Mutating a minibinder against a bacterial RidA family protein

The target is a bacterial RidA family protein.

Target sequence: MKRINTKKAPEAIGPYVQGVKFNNMIVTSGQLPINADVGIIESASVKEQTYRSLTNIKNILEEGGGQIKDIVKTTVYLQHMDDFAEMNEVYDEFFKGMQCPARTTVEVAKLPMDALVEIEAMAILEGEK

Starting binder sequence: GKISKKEFKKEKKEAVKEFDKLDKEIGELFDKLYSDPDSKISKTYKNLVDEFRKTLKTIDHDGRKALRKLKRILRIFRNFYRFLLRQEKKR

Here is the predicted structure of the unmutated complex.
Amino acid sequence: MKRINTKKAPEAIGPYVQGVKFNNMIVTSGQLPINADVGIIESASVKEQTYRSLTNIKNILEEGGGQIKDIVKTTVYLQHMDDFAEMNEVYDEFFKGMQCPARTTVEVAKLPMDALVEIEAMAILEGEK
Amino acid sequence: GKISKKEFKKEKKEAVKEFDKLDKEIGELFDKLYSDPDSKISKTYKNLVDEFRKTLKTIDHDGRKALRKLKRILRIFRNFYRFLLRQEKKR
């Protein structure tokens, strides 16, 4: 089992890691829409936050040898379900041309750092011999 | 909750006042710390100012939704200021 750590995604501050790789499976921690270079959430836009969370996931997967196309499951945590359509627009574009992963979307009472969105992912790396 | 017309105007004015104060303080601190206007840090600052201004433009139309967004942008702006203060202490 390998723990994934990259400077291209927000540093794990606490008793967790960015991702874990076991055999051909990678799971990520929930990704807040933090810009890794600045260490803060830098936009109040749900679209910009969705894009950032997905990009953080992408960077963690790539560090572990995976790609976005390998994602089989996401969980999207929304601060406000009214933001679903805007989140979904960015999500749809991010996976454009790929088979979509299974997805859960829920509204939560509160996200860390006053985030509007948090996303976690599981990937299965297939087709590599 | 529900906000009266008077309370809405007061909160809008207070948010703008705090934003203007932070923008001034950030600008002075930024001039001390950075010289590259194309850096990621410079773009973050520019984008936050732009988000605040755009949201303020629609506030009379969008009411409470826009006010919540202004307050969220203001919290992000405070966090950005704290980040810059930490960078200054490292120097």
């Amino acid at each position: 089992m390998k723990r994934i750590n990259t400077k291209k995604a927000p540093e794990a501050i606490g008793p967790y890691v960015q991702g874990v790789k076991f055999n051909n499976m990678i799971v990520t921690s929930g990704q807040l829409p933090i810009n890794a270079d600045v260490g803060i959430i830098e936009s109040a836009s749900v679209k910009e936050q969705t894009y950032r969370s997905l990009t953080n996931i992408k960077n963690i997967l790539e560090e572990g040898g995976g790609q976005i196309k390998d994602i089989v499951k996401t969980t999207v945590y929304l601060q406000h379900m009214d933001d679903f359509a805007e989140m979904n627009e960015v999500y749809d574009e991010f996976f454009k041309g790929m088979q979509c992963p299974a997805r859960t979307t829920v509204e939560v009472a509160k996200l860390p750092m006053d985030a509007l969105v948090e996303i976690e992912a599981m990937a299965i790396l297939e087709g590599e011999k | 909750g529900k906000i009266s017309k008077k309370e809405f105007k007061k909160e809008k004015k207070e948010a703008v006042k705090e934003f203007d104060k932070l923008d001034k303080e950030i600008g002075e601190l930024f001039d001390k710390l950075y010289s590259d206007p194309d850096s990621k840090i410079s773009k973050t600052y520019k984008n936050l100012v732009d988000e605040f201004r755009k949201t303020l433009k629609t506030i009379d139309h969008d009411g409470r939704k826009a006010l919540r967004k202004l307050k969220r942008i203001l919290r992000i702006f405070r966090n950005f200021y704290r980040f810059l203060l930490r960078q200054e202490k490292k120097r």

The structures and binding changes here are all computed predictions, not measurements.

Trial 1 takes the starting binder as the parent and changes T to G at position 44 and N to T at position 79. In helix 2, T44 hydrogen-bonds to target E42; in helix 3, N79 grazes target I40. After these mutations, the binder is predicted to bind more loosely. No reliable pose emerges. Glycine offers the target no side chain and tends to destabilize helices, which may contribute.

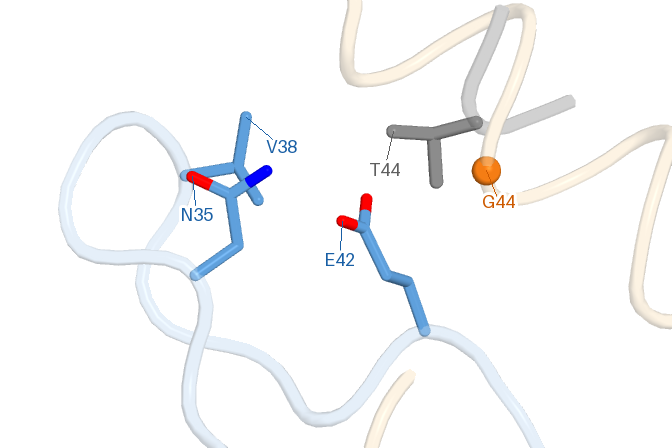
T to G at binder position 44 near target N35, V38 and E42, with the old side chain gray, the new one orange and target residues blue. Dashes in these pictures mark polar contacts in a single prediction; some don't hold up in repeat predictions, and the text doesn't count them.

Trial 2 changes R to V at position 72, R to K at 75 and F to Y at 83, all in helix 3. Both arginines form salt bridges with target D114, R72 also rests on target A44 and L116, and F83 lies against target V38. The variant's affinity is estimated to be close to the parent's, and the parent stays. In a shifted pose, both salt bridges disappear, but Y83 hydrogen-bonds to the target V38 backbone and binder R68 pairs with target D83. Gains plausibly offset losses.

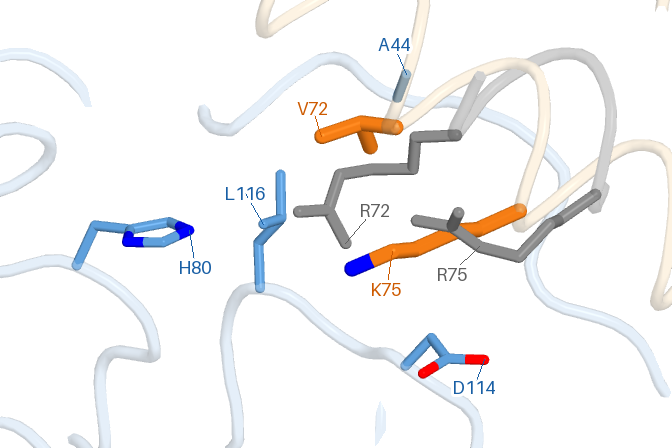
R to V at 72 and R to K at 75, with target A44, D114 and L116.

Trial 3 changes E to R at position 51, I to L at 76 and F to V at 83. E51, in helix 2, hydrogen-bonds to target S43 and the A44 backbone. I76 sits against target E42, S43 and A44, and F83 against V38. Predicted affinity decreases. The binder's placement is uncertain, and the charge reversal, altered branching or lost ring could each be responsible.

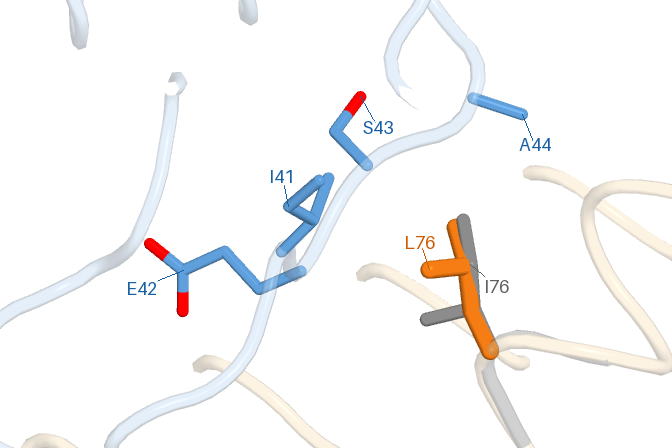
I to L at 76, overlaid on the parent's pose, with target E42, S43 and A44.

Trial 4 changes E to K at position 51 and R to S at 72, residues that hydrogen-bond to target S43 and pair with target D114, respectively. The binder is expected to bind more loosely, and no dependable pose is found. Lysine cannot accept hydrogen bonds as glutamate does, and serine may be too short to reach target L116.

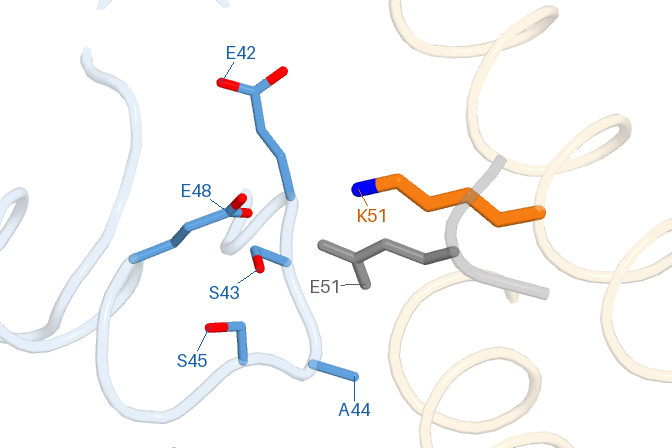
E to K at 51, with target S43, A44 and E48.

Trial 5 changes R to Q at position 75, I to E at 76 and F to N at 83. The original residues contact target D114, the E42 to A44 stretch and V38, respectively. Affinity is estimated to be lower than the parent's. The model cannot settle on a pose, perhaps because two hydrophobic contacts turn polar and an acid would lie near target E42.

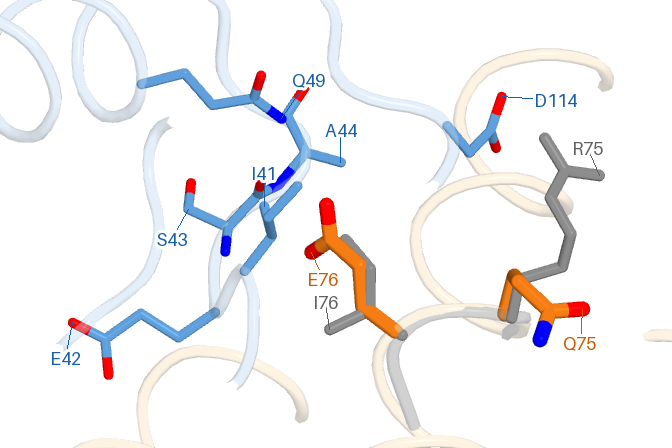
I to E at 76 and R to Q at 75, overlaid on the parent's pose, with target E42, A44 and D114.

Trial 6 changes I to R at position 76, N to I at 79 and F to M at 83. I76 covers target E42 to A44, N79 brushes target I40, and F83 meets target V38. Computed affinity falls, with no trustworthy pose. A long, charged arginine may fit poorly where compact isoleucine sat, though its effect is not isolated.

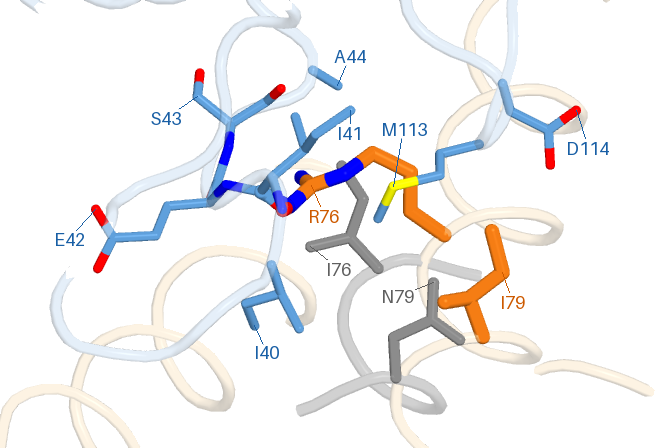
I to R at 76 and N to I at 79, with target I40, E42 and A44.

Trial 7 changes E to F at position 51 and R to I at 72, which make polar contacts with target S43 and D114, respectively. With these mutations, the binder is expected to bind more loosely. Its pose is unresolved. The similar valine at 72 was tolerated in trial 2, so suspicion leans toward position 51, where phenylalanine cannot keep the hydrogen bonds.

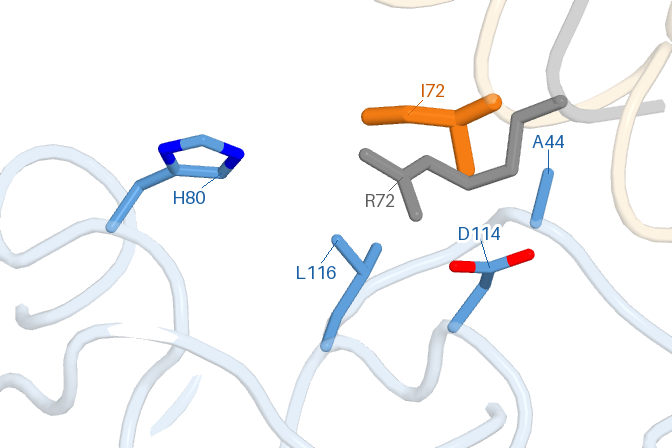
R to I at 72, with target A44, D114 and L116.

Trial 8 changes E to L at position 51 and F to L at 83. E51 bonds to target S43 and A44, while F83 touches target V38. Estimated affinity is below the parent's, and no clear pose forms. Leucine supplies neither a hydrogen-bond acceptor nor a broad ring, and either loss could matter.

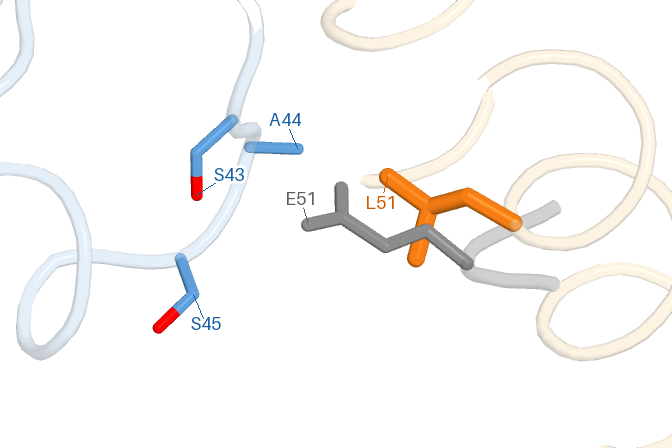
E to L at 51, with target S43, A44 and S45.

Trial 9 changes K to Q at position 69 and R to P at 72. Both helix 3 residues lean on target A44, and R72 also reaches target D114 and L116. Modelled affinity drops, and the binder has no convincing placement. Proline within a helix breaks backbone hydrogen bonding, making it the likelier cause.

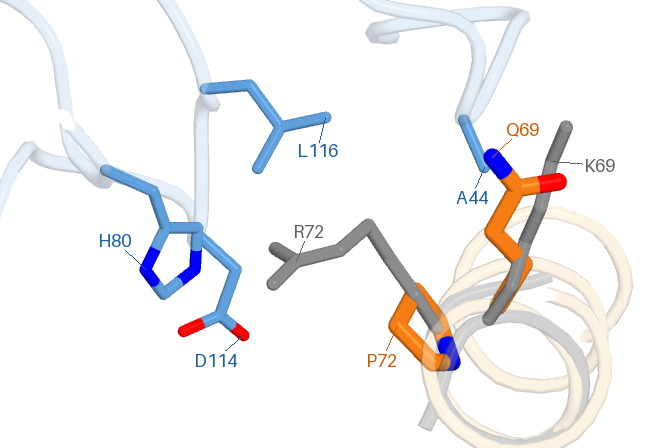
R to P at 72 and K to Q at 69, with target A44, D114 and L116.

Trial 10 changes L to K at position 48 and F to M at 83. L48, in helix 2, just skims target E42, and F83 contacts target V38. The binder is predicted to bind more loosely, with no reliable pose. The lysine's role is unclear, but every non-aromatic replacement at 83 so far accompanies a predicted loss, suggesting that the ring helps.

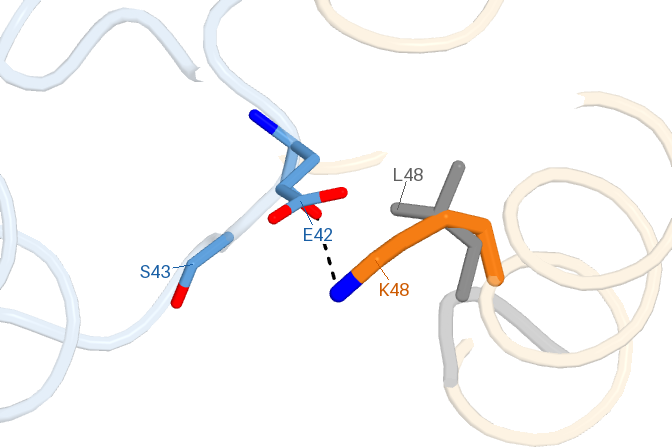
L to K at 48, with target E42 and S43.

Trial 11 changes E to R at position 51 and R to H at 72. E51 hydrogen-bonds to target S43 and A44, and R72 pairs with target D114. Affinity is estimated to be lower than the parent's. No firm pose results. Reversing one charge and largely removing another may leave this pose too little polar support.

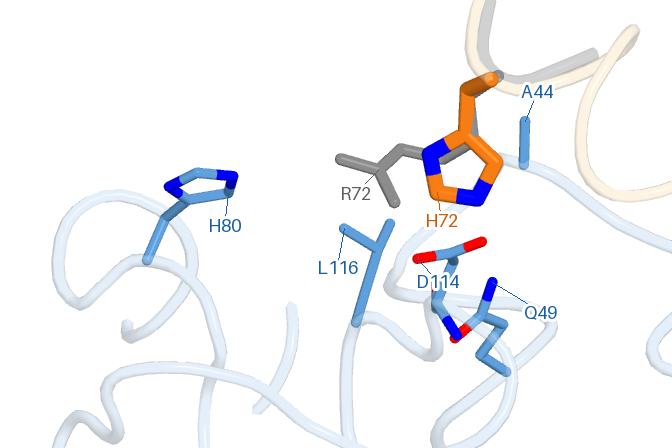
R to H at 72, with target A44, D114 and L116.

Trial 12 changes E to L at position 51, R to H at 75 and F to L at 83, whose partners include target S43, D114 and V38, respectively. Predicted affinity decreases, and the pose is again uncertain. The two leucines already gave this outcome in trial 8, so histidine evidently does not rescue them.

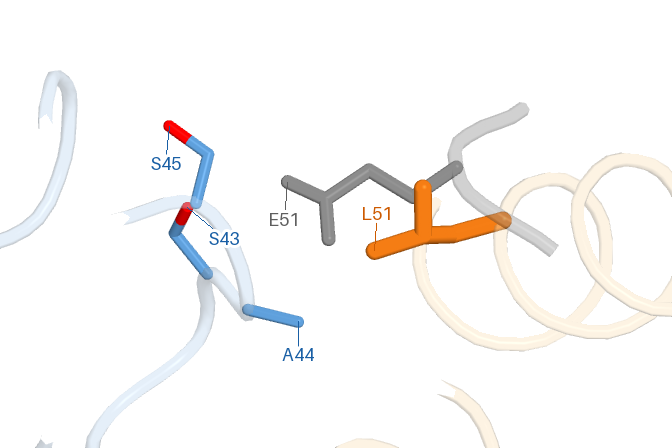
E to L at 51, shown beside target S43, A44 and S45.

Trial 13 changes T to I at position 44 and K to R at 46, both in helix 2. T44 hydrogen-bonds to target E42, while K46 has no lasting target contact. The binder is predicted to bind much more tightly, and this variant becomes the parent. I44 nestles against target V38, I40 and E42. The pose shifts: binder N47 bonds to the target E42 backbone, and binder R72 now pairs with target D83. R46 stays clear of the target, so hydrophobic burial by I44 is the probable explanation, although it is not tested alone.

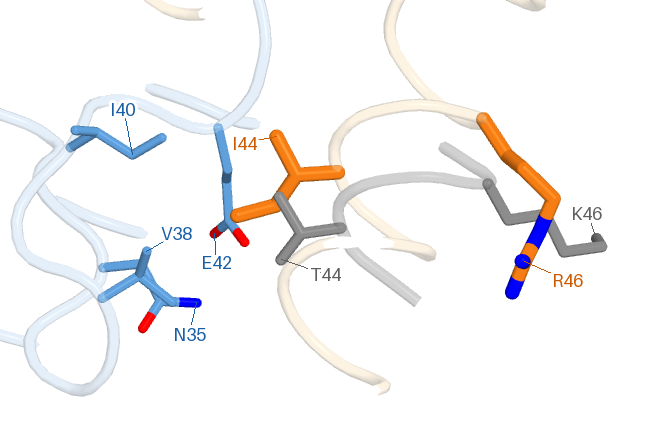
T to I at 44 and K to R at 46, with target V38, I40 and E42.

Trial 14 changes R to W at position 72 and N to F at 79. In the new parent, R72 forms a salt bridge with target D83 and rests on H80 and L116. N79 hydrogen-bonds to target D114 and the M113 backbone. Affinity is estimated to be far below the parent's, with no dependable pose. The bulky rings cannot reproduce these polar contacts and may crowd the interface.

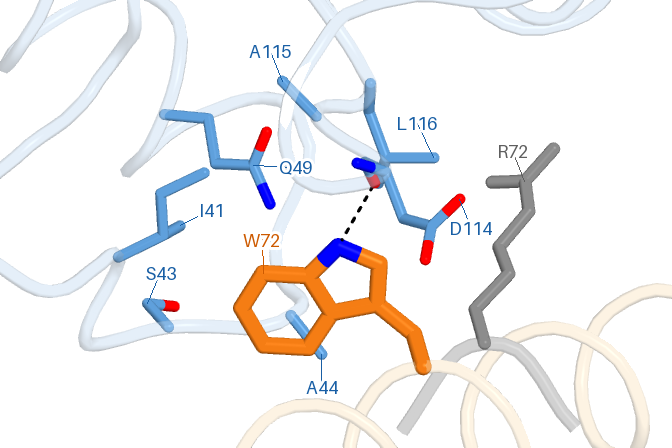
R to W at 72, with target A44, D114 and L116.

Trial 15 changes I to L at position 44 and L to E at 48. I44 lies against target V38, I40 and E42, and L48 against target S43. Computed affinity falls sharply, so the parent stays. L44 keeps only target E42. Binder E48 hydrogen-bonds to target S43 and the A44 backbone, but also sits against acidic E42. Lost hydrophobic contact and charge repulsion may outweigh the new bonds.

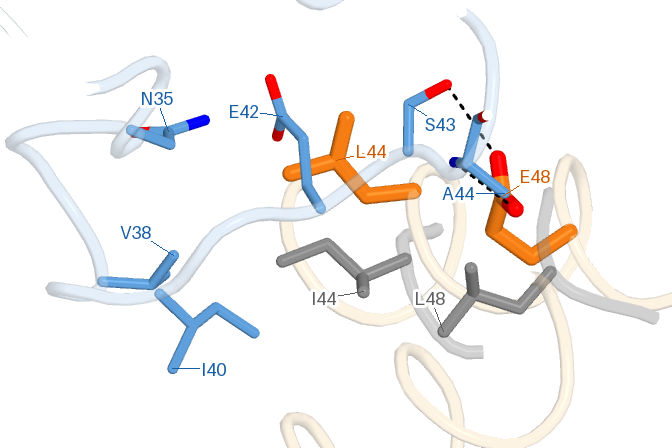
L to E at 48 and I to L at 44, with target V38, I40, E42 and S43.

Trial 16 changes K to L at position 40, R to K at 75 and I to V at 76. K40, in helix 2, forms a salt bridge with target D37. R75 touches target D114, and I76 touches target A44 and D114. The binder is predicted to bind more tightly, and this variant becomes the parent. L40 now lies on target V38, K75 still meets D114, and V76 fits against S43 and A44, though binder I44 loses target I40. More hydrophobic cover on V38 may be worth more than the salt bridge, but the mutations' effects cannot be separated.

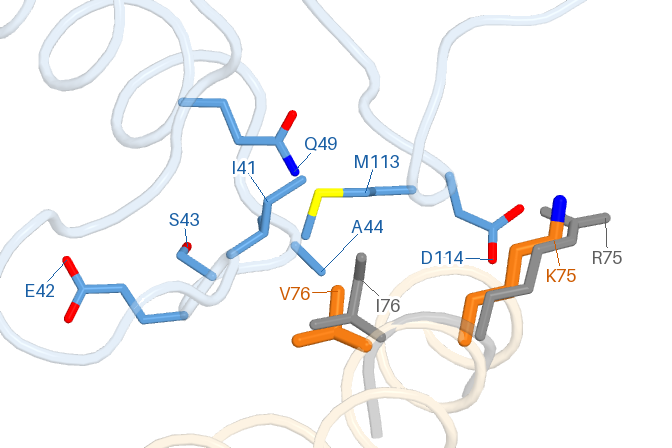
I to V at 76 and R to K at 75, with target S43, A44 and D114.

Trial 17 changes I to A at position 26, D to S at 50 and I to A at 73. I26 in helix 1 and D50 in helix 2 make no persistent target contact, while I73 in helix 3 rests on target A44. Estimated affinity is close to the parent's, and the parent is kept. A73 only grazes target A44 and binder I41 loses target V38, but binder N47 and E51 regain hydrogen bonds to the target, perhaps compensating.

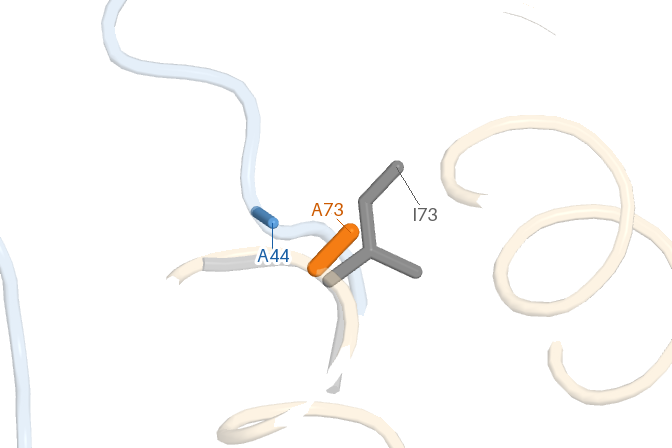
I to A at 73, with target A44.

The best design is the trial 16 variant, predicted to bind far more tightly than the starting binder, with a confidently modelled interface. It carries K to L at 40, T to I at 44, K to R at 46, R to K at 75 and I to V at 76.

Final binder sequence: GKISKKEFKKEKKEAVKEFDKLDKEIGELFDKLYSDPDSLISKIYRNLVDEFRKTLKTIDHDGRKALRKLKRILKVFRNFYRFLLRQEKKR

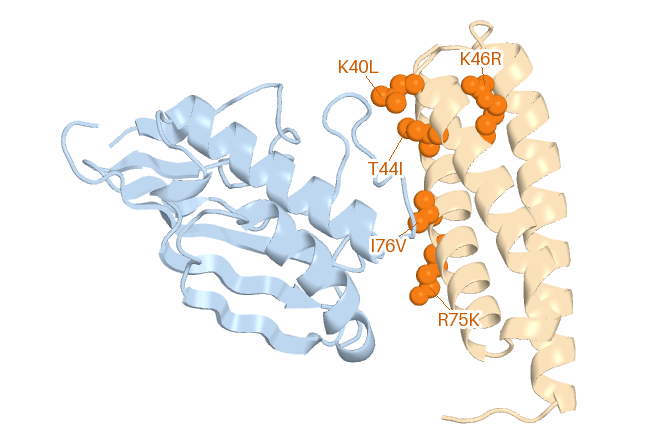
The final complex, with the target pale blue, the binder pale orange and side chains that differ from the start as orange spheres.

The predictions favor hydrophobic cover for the target's V38 and I40 loop: binder L40, I41 and I44 on V38, and aromatic F80 and F83 on I40. They favor a compact, beta-branched residue at binder position 76 against target S43 and A44, while the contact from binder I73 seems more expendable. Polar residues suit the other side of the site, where binder R72 pairs with target D83 and rests on L116, and binder K75 and N79 meet target D114. Salt bridges to target D37 and D114 appear replaceable.

The predictions disfavor glycine or leucine at binder position 44, charges at 48 or 76, proline at 72, bulky rings at 72 and 79, and non-aromatic residues at 83. Every replacement of binder E51 also accompanies a predicted loss in the starting pose, although it makes no steady contact in the final one. All these mutations are tested in combination, so each individual preference remains an inference.